# Designing a minibinder for an OmpR/PhoB-type domain

The target is an OmpR/PhoB-type domain-containing protein from Bacteriovoracales: MNMHAYDNDKATGEKQLSFRNLTLDPQNRFALVDDRKIELTKTEYKILYFLLSGGKRIYPREQLVEYIWGDVEVANKTVNTHLTHLRHKTKGVDFRIRINRNNQICLHDL

The starting design is a helical minibinder of 67 residues: QLTDQEEIVIYFFLFLVYIGSKKKGKKILEEAERLFKNGEYDEIQDLLDSQDDAFIREFLKFLEEFQ

Here is the predicted structure of the unmutated complex.
């Protein structure tokens, strides 16, 4: 599966995205890790979509927060809780989602 | 103000102390302390992420209780 768009997405503009062994399906808000289907919350889906669609490996925390919650201040615990849930659900991916010491969200190979 | 990384590391340590004298918790705490002394904070996140489903569920419940 590649990142090319499905023709069926009219109003959303969101498309199926793949990175390594993870595939993200916008129509039903789930992920596949290899063949294992994972149901995502709305926030978890948005996090993965942001990270996979952005074309970068490193993102400032503030950029993610603005994407998901808009221009509102969000506690560190809220971000950490959502990321920990997401990492837990997606066990088996062959990459890492980390927060570095500069408060950036990073995609690491391996 | 704490960064996101500092916060997750601090809460992980607090949780390890909270679960106390359980044999598994003591081993994890010793490894986390070793990594912390070496400044290997990314590896502490990996240590947390490597724990089993039950551990992660309890950790997240702990986070919610301490706001």
């Amino acid at each position: 599966m590649n990142m090319h768009a499905y023709d069926n997405d009219k109003a959303t503009g969101e498309k199926q995205l793949s990175f390594r062994n993870l595939t993200l399906d916008p129509q039903n808000r789930f992920a596949l890790v290899d063949d294992r289907k994972i149901e995502l919350t709305k926030t978890e889906y948005k996090i993965l979509y942001f990270l996979l669609s952005g074309g970068k490996r490193i993102y400032p925390r503030e950029q993610l927060v603005e994407y998901i919650w808009g221009d509102v201040e969000v506690a560190n615990k809220t971000v950490n809780t959502h990321l920990t849930h997401l990492r837990h659900k997606t066990k088996g991916v062959d990459f890492r989602i980390r927060i570095n010491r500069n408060n950036q969200i990073c995609l690491h190979d391996l | 103000q704490l960064t996101d990384q500092e916060e997750i590391v601090i809460y992980f340590f607090l949780f390890l102390v909270y679960i106390g004298s359980k044999k598994k918790g003591k081993k994890i705490l010793e490894e986390a302390e070793r990594l912390f002394k070496n400044g290997e904070y990314d590896e502490i996140q990996d240590l947390l992420d490597s724990q089993d489903d039950a551990f992660i569920r309890e950790f997240l419940k702990f986070l919610e209780e301490f706001q």

The site on the target has a helical part, including Arg61, Lys77, Asn80, Thr81, Thr84, His85, Arg87 and His88. It continues onto strands bearing Arg96, Arg98, Ile99 and Asn100, and a loop bearing Arg101.

All structures and binding effects here come from computation rather than experiment. Substitutions are always in the binder, and each variant is built on the running best and compared with it. At first that is the starting design, which cannot be placed reliably on the target.

## Gln51Val + Leu60Glu

What happens with valine in a loop and an acid in helix 4? The pair is expected to hurt. Neither design has a dependable binding mode, so contacts cannot explain the difference, although replacing leucine with a charged residue may weaken hydrophobic packing.

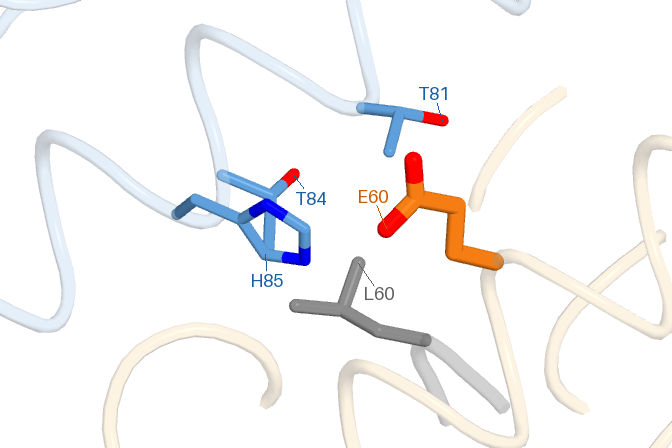
Leu60Glu is shown near target Thr81, Thr84 and His85, with the old side chain gray, the new one orange and target residues blue. These views use one predicted model apiece and draw its polar contacts as dashes; the description keeps to bonds found in a majority of the models.

## Gln51Glu + Leu63Ala

How does an acid in that loop fare alongside a smaller residue in helix 4? Predicted affinity is lower. Glutamate adds charge with little change of shape, while alanine removes most of a greasy side chain. With the placement still uncertain, either could be responsible.

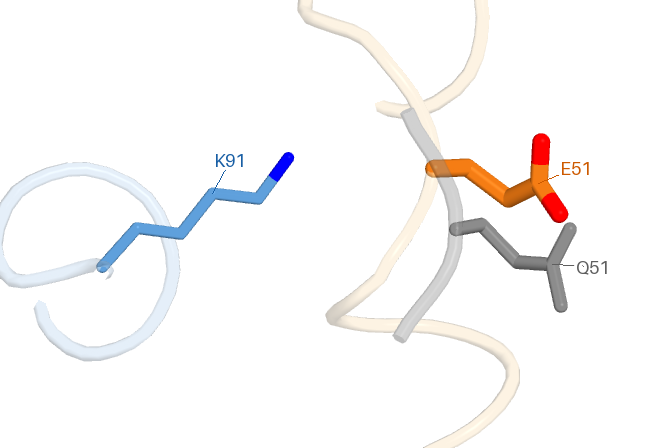
Gln51Glu appears with target Lys91.

## Leu60Ser + Phe66Leu

And if helix 4 and the C-terminal tail each receive a smaller side chain? This is expected to hurt. No trustworthy interface emerges. Both substitutions reduce nonpolar surface, and serine is a poorer helix former than leucine, so the fold itself may suffer.

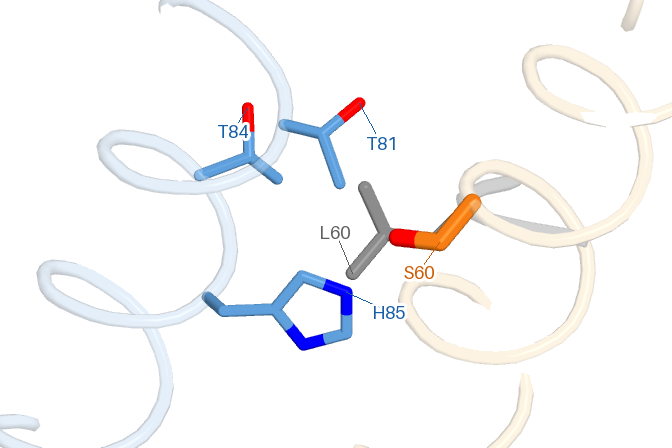
Leu60Ser is drawn beside target Thr81, Thr84 and His85.

## Leu63Asp + Gln67Leu

What about removing a leucine from helix 4 and adding one at the chain's end? The variant has lower predicted affinity, and its position on the target is unresolved. Like alanine, aspartate strips hydrophobic bulk from position 63, which is a possible cost.

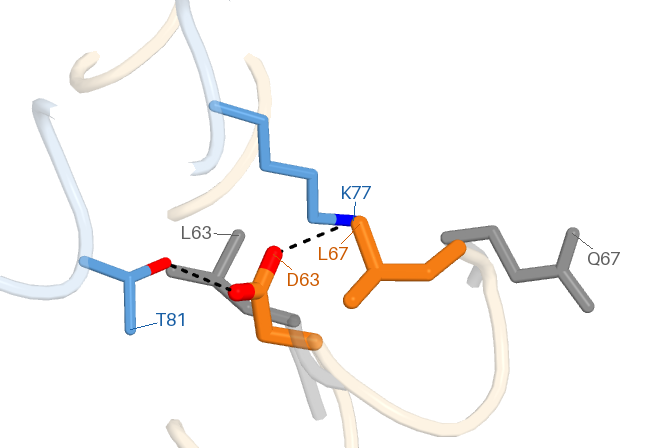
Leu63Asp and Gln67Leu are shown with target Lys77 and Thr81.

## Asp52Asn + Ile56Ala

Suppose a loop acid becomes an amide and helix 4 gains an alanine: which way does the prediction move? Predicted affinity falls. The binder gives up a negative charge and a branched hydrophobic group, but there are no reliable contacts to tell us which matters.

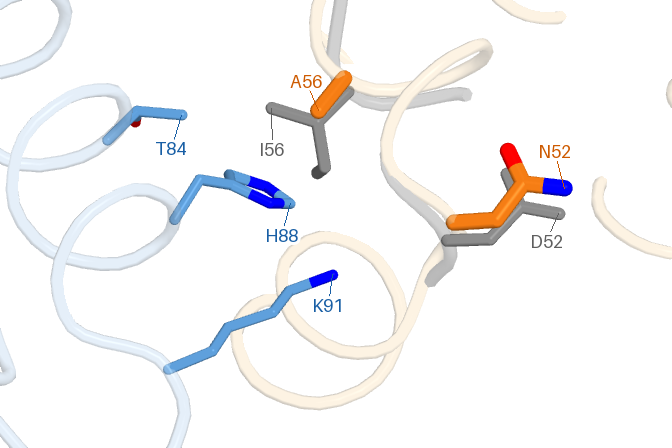
Ile56Ala and Asp52Asn appear near target Thr84, His88 and Lys91.

## Gln5Thr + Asp53Arg

What follows from threonine in helix 1 and a charge reversal in helix 4? Together they are expected to hurt. Docking remains uncertain, though adding arginine may be a poor match for a site already rich in positive charge.

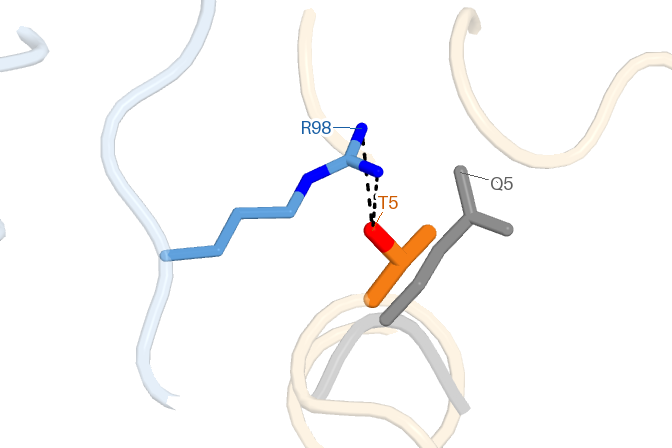
Gln5Thr is shown with target Arg98, the old binder laid onto the new pose.

## Gln45Trp + Asp52Tyr

How do aromatic rings fare in helix 3 and the loop after it? Predicted affinity goes down. Rings offer broad packing surfaces but need somewhere to fit, and the variant finds no convincing arrangement on the target. The cause stays open.

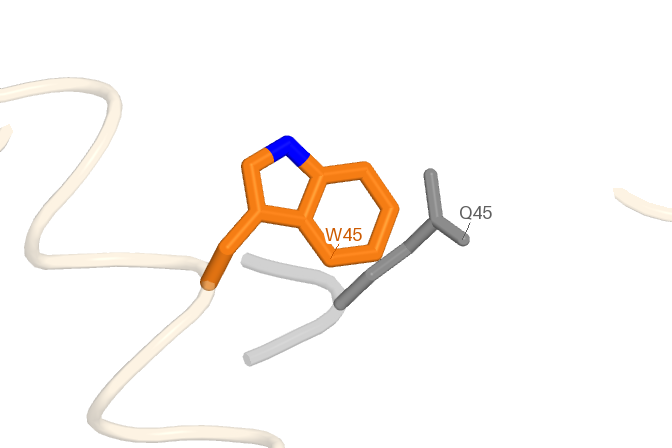
Gln45Trp is shown with the old binder laid onto the new pose and no target residue close enough to draw.

## Asp42Pro + Leu60Phe

What do proline early in helix 3 and phenylalanine in helix 4 bring? They are expected to hurt. Proline removes an acid and constrains the backbone, while phenylalanine keeps position 60 hydrophobic but enlarges it. Without a settled complex, neither can be singled out.

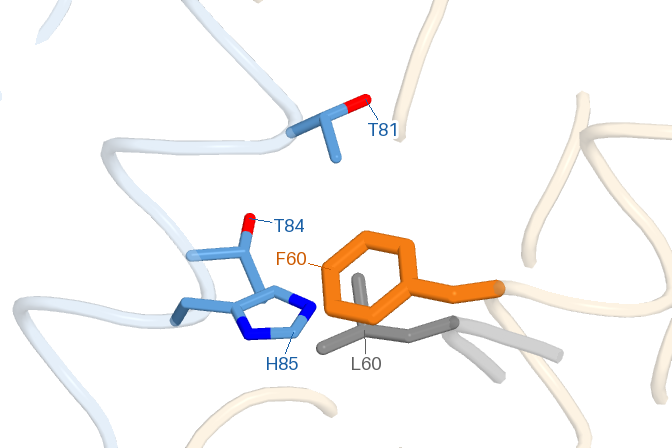
Leu60Phe appears beside target Thr81, Thr84 and His85.

## Asp4Ser + Asp42His

What if helices 1 and 3 each exchange an aspartate for another polar residue? Predicted affinity drops. The binder still lacks a clear placement, but losing negative charge plausibly reduces its attraction to the target's arginines.

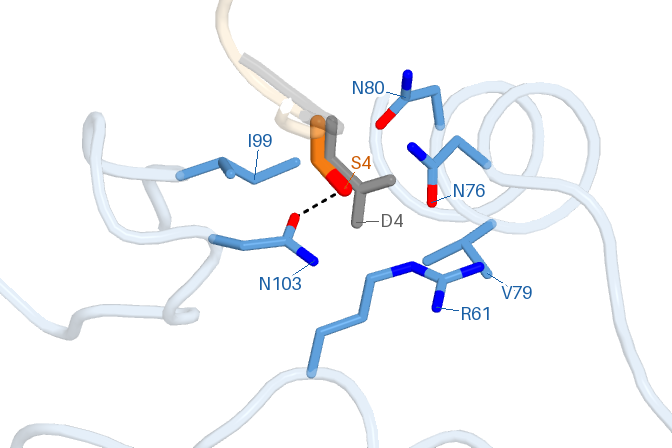
Asp4Ser is drawn among target residues including Arg61, Asn80 and Ile99.

## Asp4Val + Glu7Ala

How about nonpolar residues in place of two helix 1 acids? This too is expected to hurt. Lost charge may again contribute, though no dependable contacts support that reading. The starting design remains the running best.

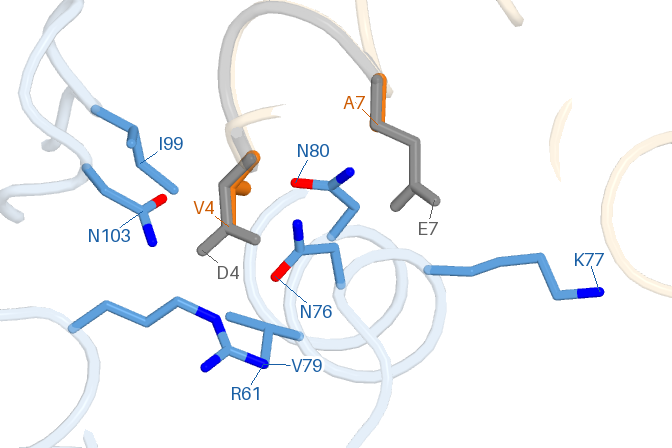
Asp4Val and Glu7Ala are shown near target residues including Arg61, Lys77 and Asn80.

## Gln5Asp + Glu64Leu

What comes of adding an acid to helix 1 and replacing one in helix 4 with leucine? The pair is expected to help, and both substitutions are carried forward.

The binder now takes a well-defined position. Its Asp5 rests against target Arg98 and Ile99 and hydrogen bonds to the Ile99 backbone, while its Leu64 only grazes target Thr81. A short acid seems well suited to accepting a backbone hydrogen bond in positively charged surroundings. That makes Asp5 the more obvious contributor, but Leu64 could also act by stabilizing its helix.

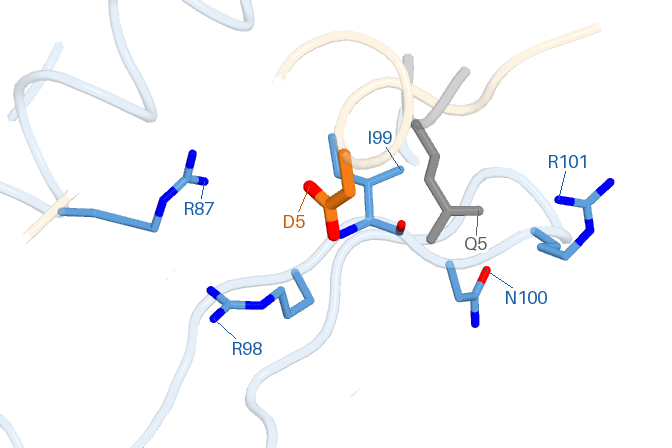
Gln5Asp appears with target Arg87, Arg98, Ile99, Asn100 and Arg101.

## Phe59Met + Gln67Ile

What happens with methionine in helix 4 and isoleucine at the C-terminus? Predicted affinity is much lower. In the running best, binder Phe59 lies against target Thr84 and binder Gln67 against target Lys77, whereas the variant loses its defined placement altogether. Flexible methionine may substitute poorly for a rigid ring, or isoleucine may be unwelcome beside lysine.

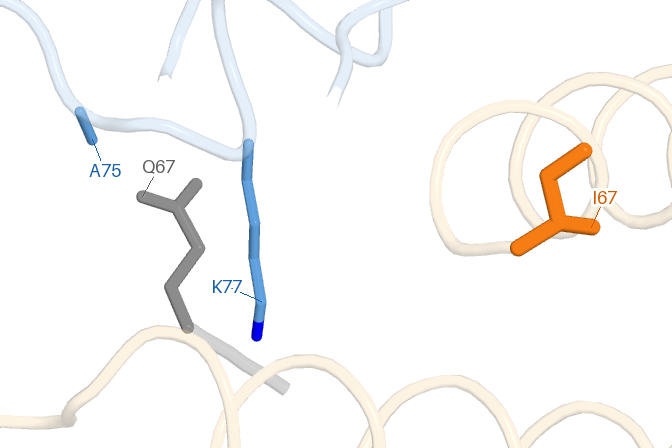
Gln67Ile is shown near target Ala75 and Lys77, the variant laid onto the earlier design's pose.

## Gln45Leu + Leu60Ile

How does the binder respond to leucine in helix 3 and isoleucine in helix 4? These are expected to help greatly, and the variant becomes the running best.

Binder Gln45 hydrogen bonds to target Arg87 and leans on Arg98. Leucine gives up the hydrogen bond but keeps the Arg98 contact, perhaps suiting the hydrocarbon stem of that arginine. Binder Ile60 meets target Thr81, Thr84 and His85, just as Leu60 does. Its different branching may fit better, but the contacts alone do not explain so large a gain, and the credit belongs to the pair.

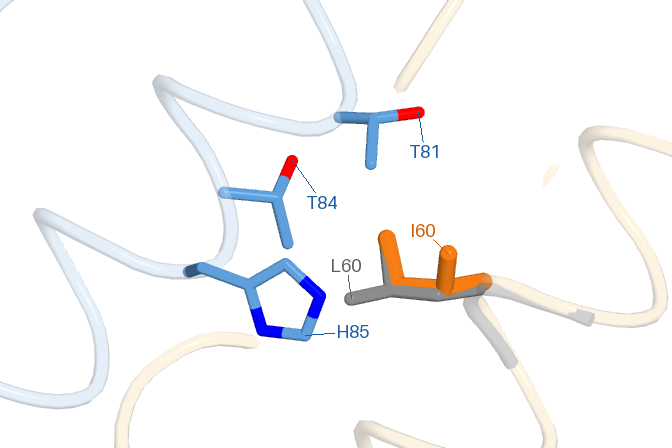
Leu60Ile is drawn against target Thr81, Thr84 and His85.

## Glu6Trp + Gln51Glu

What about tryptophan in helix 1, combined with glutamate in the loop before helix 4? They are expected to hurt badly. Beforehand, binder Glu6 forms a salt bridge with target Arg101, and binder Gln51 has a backbone hydrogen bond with target His88. Afterwards, the complex is no longer reliably modelled.

Tryptophan cannot replace the charge pairing, a likely cost. Still, Gln51Glu now appears in two variants with lower predicted affinity, so it may share the blame.

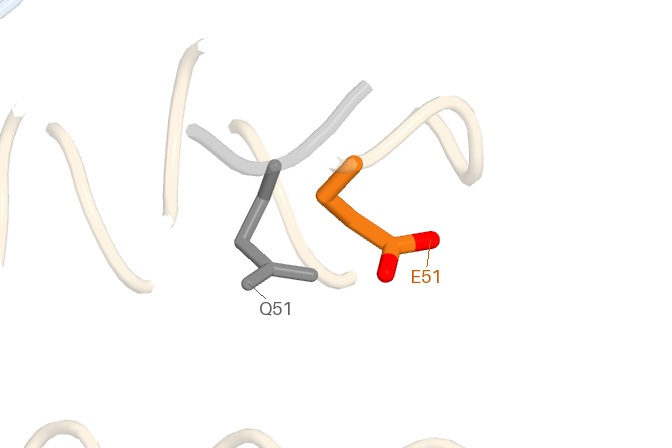
Gln51Glu is shown with the variant laid onto the earlier design's pose and no target residue near enough to draw.

## Asp4Ser + Glu43Trp

Where do serine in helix 1 and tryptophan in helix 3 take the design? Predicted affinity falls sharply. Binder Asp4 sits among target Arg61, Asn80 and Ile99, forming a salt bridge with Arg61. Serine still touches Ile99 and hydrogen bonds to Asn80, but the bridge is gone. Binder Glu43 pairs with target Arg96, whereas tryptophan finds no lasting partner.

The effects spread: binder Asp42 also loses its packing and salt bridge with target Arg96, and binder Ile60 loses touch with target Thr81. The new hydrogen bond apparently cannot make up for these losses.

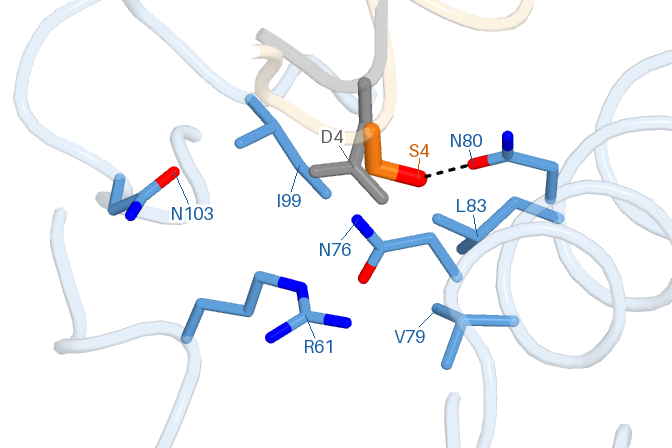
Asp4Ser appears among target residues including Arg61, Asn80 and Ile99.

## Asp5His + Asp49Leu

What if aspartates in helices 1 and 3 become histidine and leucine? The change is expected to hurt severely. In the running best, binder Asp5 hydrogen bonds to the target's Ile99 backbone. Binder Asp49 lies against target Arg87, forms a salt bridge with it, and has a backbone hydrogen bond with His88. The variant has no secure placement, suggesting that one or both acids anchor the binder.

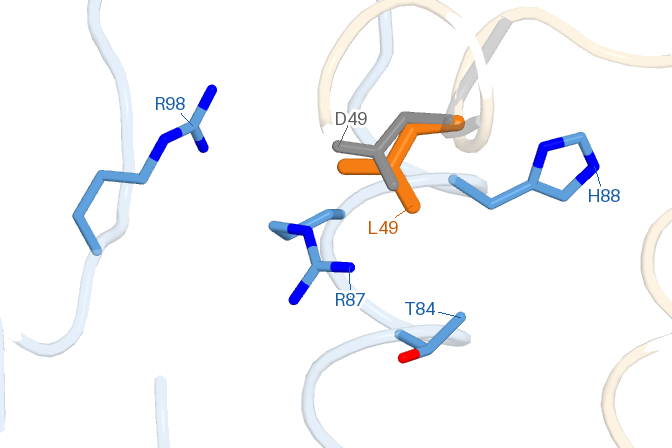
Asp49Leu is shown with target Thr84, Arg87, His88 and Arg98, the variant laid onto the earlier design's pose.

## Thr3Tyr + Asp4Arg

How do tyrosine and arginine fare where helix 1 begins? Predicted affinity is far lower. Binder Thr3 touches target Arg101 and binder Asp4 pairs with target Arg61, but the variant cannot be positioned with confidence. Arginine would put like charges together where the salt bridge stands, and tyrosine may crowd the neighboring target loop.

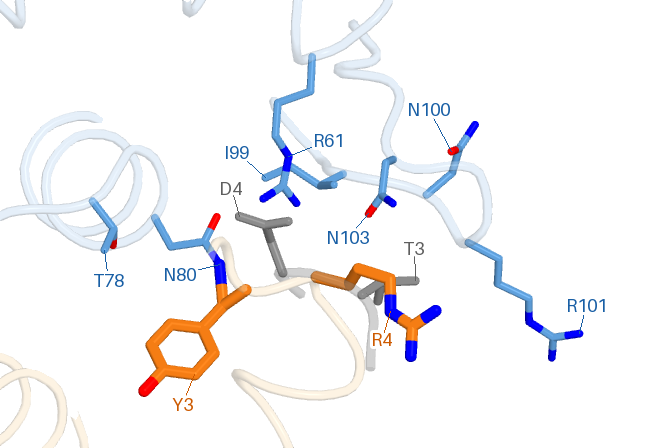
Asp4Arg and Thr3Tyr are drawn near target residues including Arg61, Asn80, Ile99 and Arg101.

## Thr3Ser + Leu63Met

What results from serine just before helix 1 and methionine in helix 4? Predicted affinity is higher, and both substitutions are kept.

Binder Ser3 retains threonine's contact with target Arg101 and also reaches Asn100, while binder Glu6 gains packing against Arg101. Removing a methyl group may let this end settle closer. Binder Leu63 only brushes target Lys77, Asn80 and Thr81, whereas Met63 nestles against Asn80 and has a backbone hydrogen bond with Lys77. Methionine's flexibility may improve the seating of helix 4, although the two substitutions' effects cannot be separated.

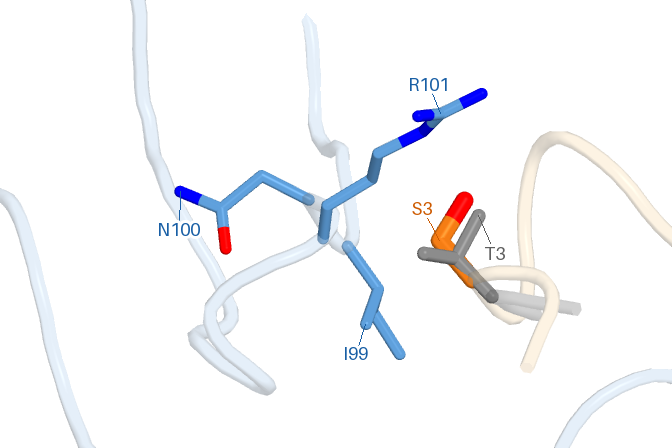
Thr3Ser appears beside target Ile99, Asn100 and Arg101.

## The overall best design

The best design combines Thr3Ser + Gln5Asp + Gln45Leu + Leu60Ile + Leu63Met + Glu64Leu. Its interface is confidently modelled, and its predicted affinity is far higher than that of the starting design.

Its sequence is: QLSDDEEIVIYFFLFLVYIGSKKKGKKILEEAERLFKNGEYDEILDLLDSQDDAFIREFIKFMLEFQ

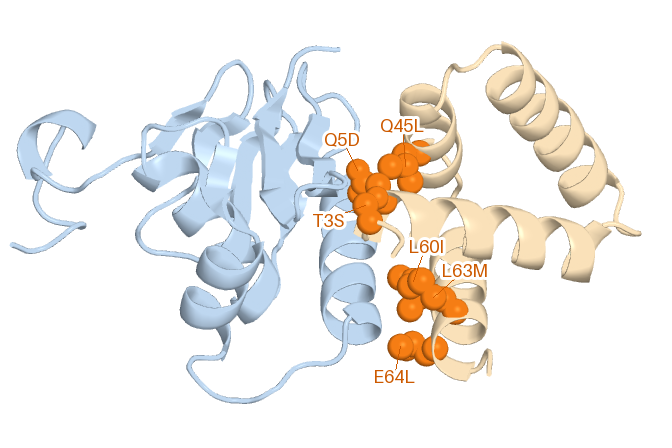
The whole final complex shows the target in pale blue, the binder in pale orange and side chains that differ from the start as orange spheres.

## What this target wants from a binder

The predictions favor acids facing the target's arginines. In binder helix 1, Asp4 pairs with target Arg61, Glu6 pairs with Arg101, and Asp5 hydrogen bonds to the Ile99 backbone. In binder helix 3, Asp42 and Asp46 pair with target Arg96 and Arg98, Glu43 with Arg96, and Asp49 with Arg87.

They also favor hydrophobic side chains along binder helix 4: Ile56 against target His88, Phe59 against Thr84, Ile60 against Thr81, Thr84 and His85, and Met63 against Asn80. Elsewhere, binder Ile8 meets target Asn80, Leu45 meets Arg98, and the small Ser3 fits beside Asn100 and Arg101. Binder Gln51 and Asp53 add hydrogen bonds with target His88.

The predictions argue against neutralizing or reversing the interface acids, against small or charged residues at binder positions 60 and 63, and against aromatic rings at positions 3, 6, 43, 45 and 60. Because every variant changes two residues, these preferences are inferences from pairs. Together they favor an acidic surface matched to the arginines, beside a closely fitted hydrophobic helix face.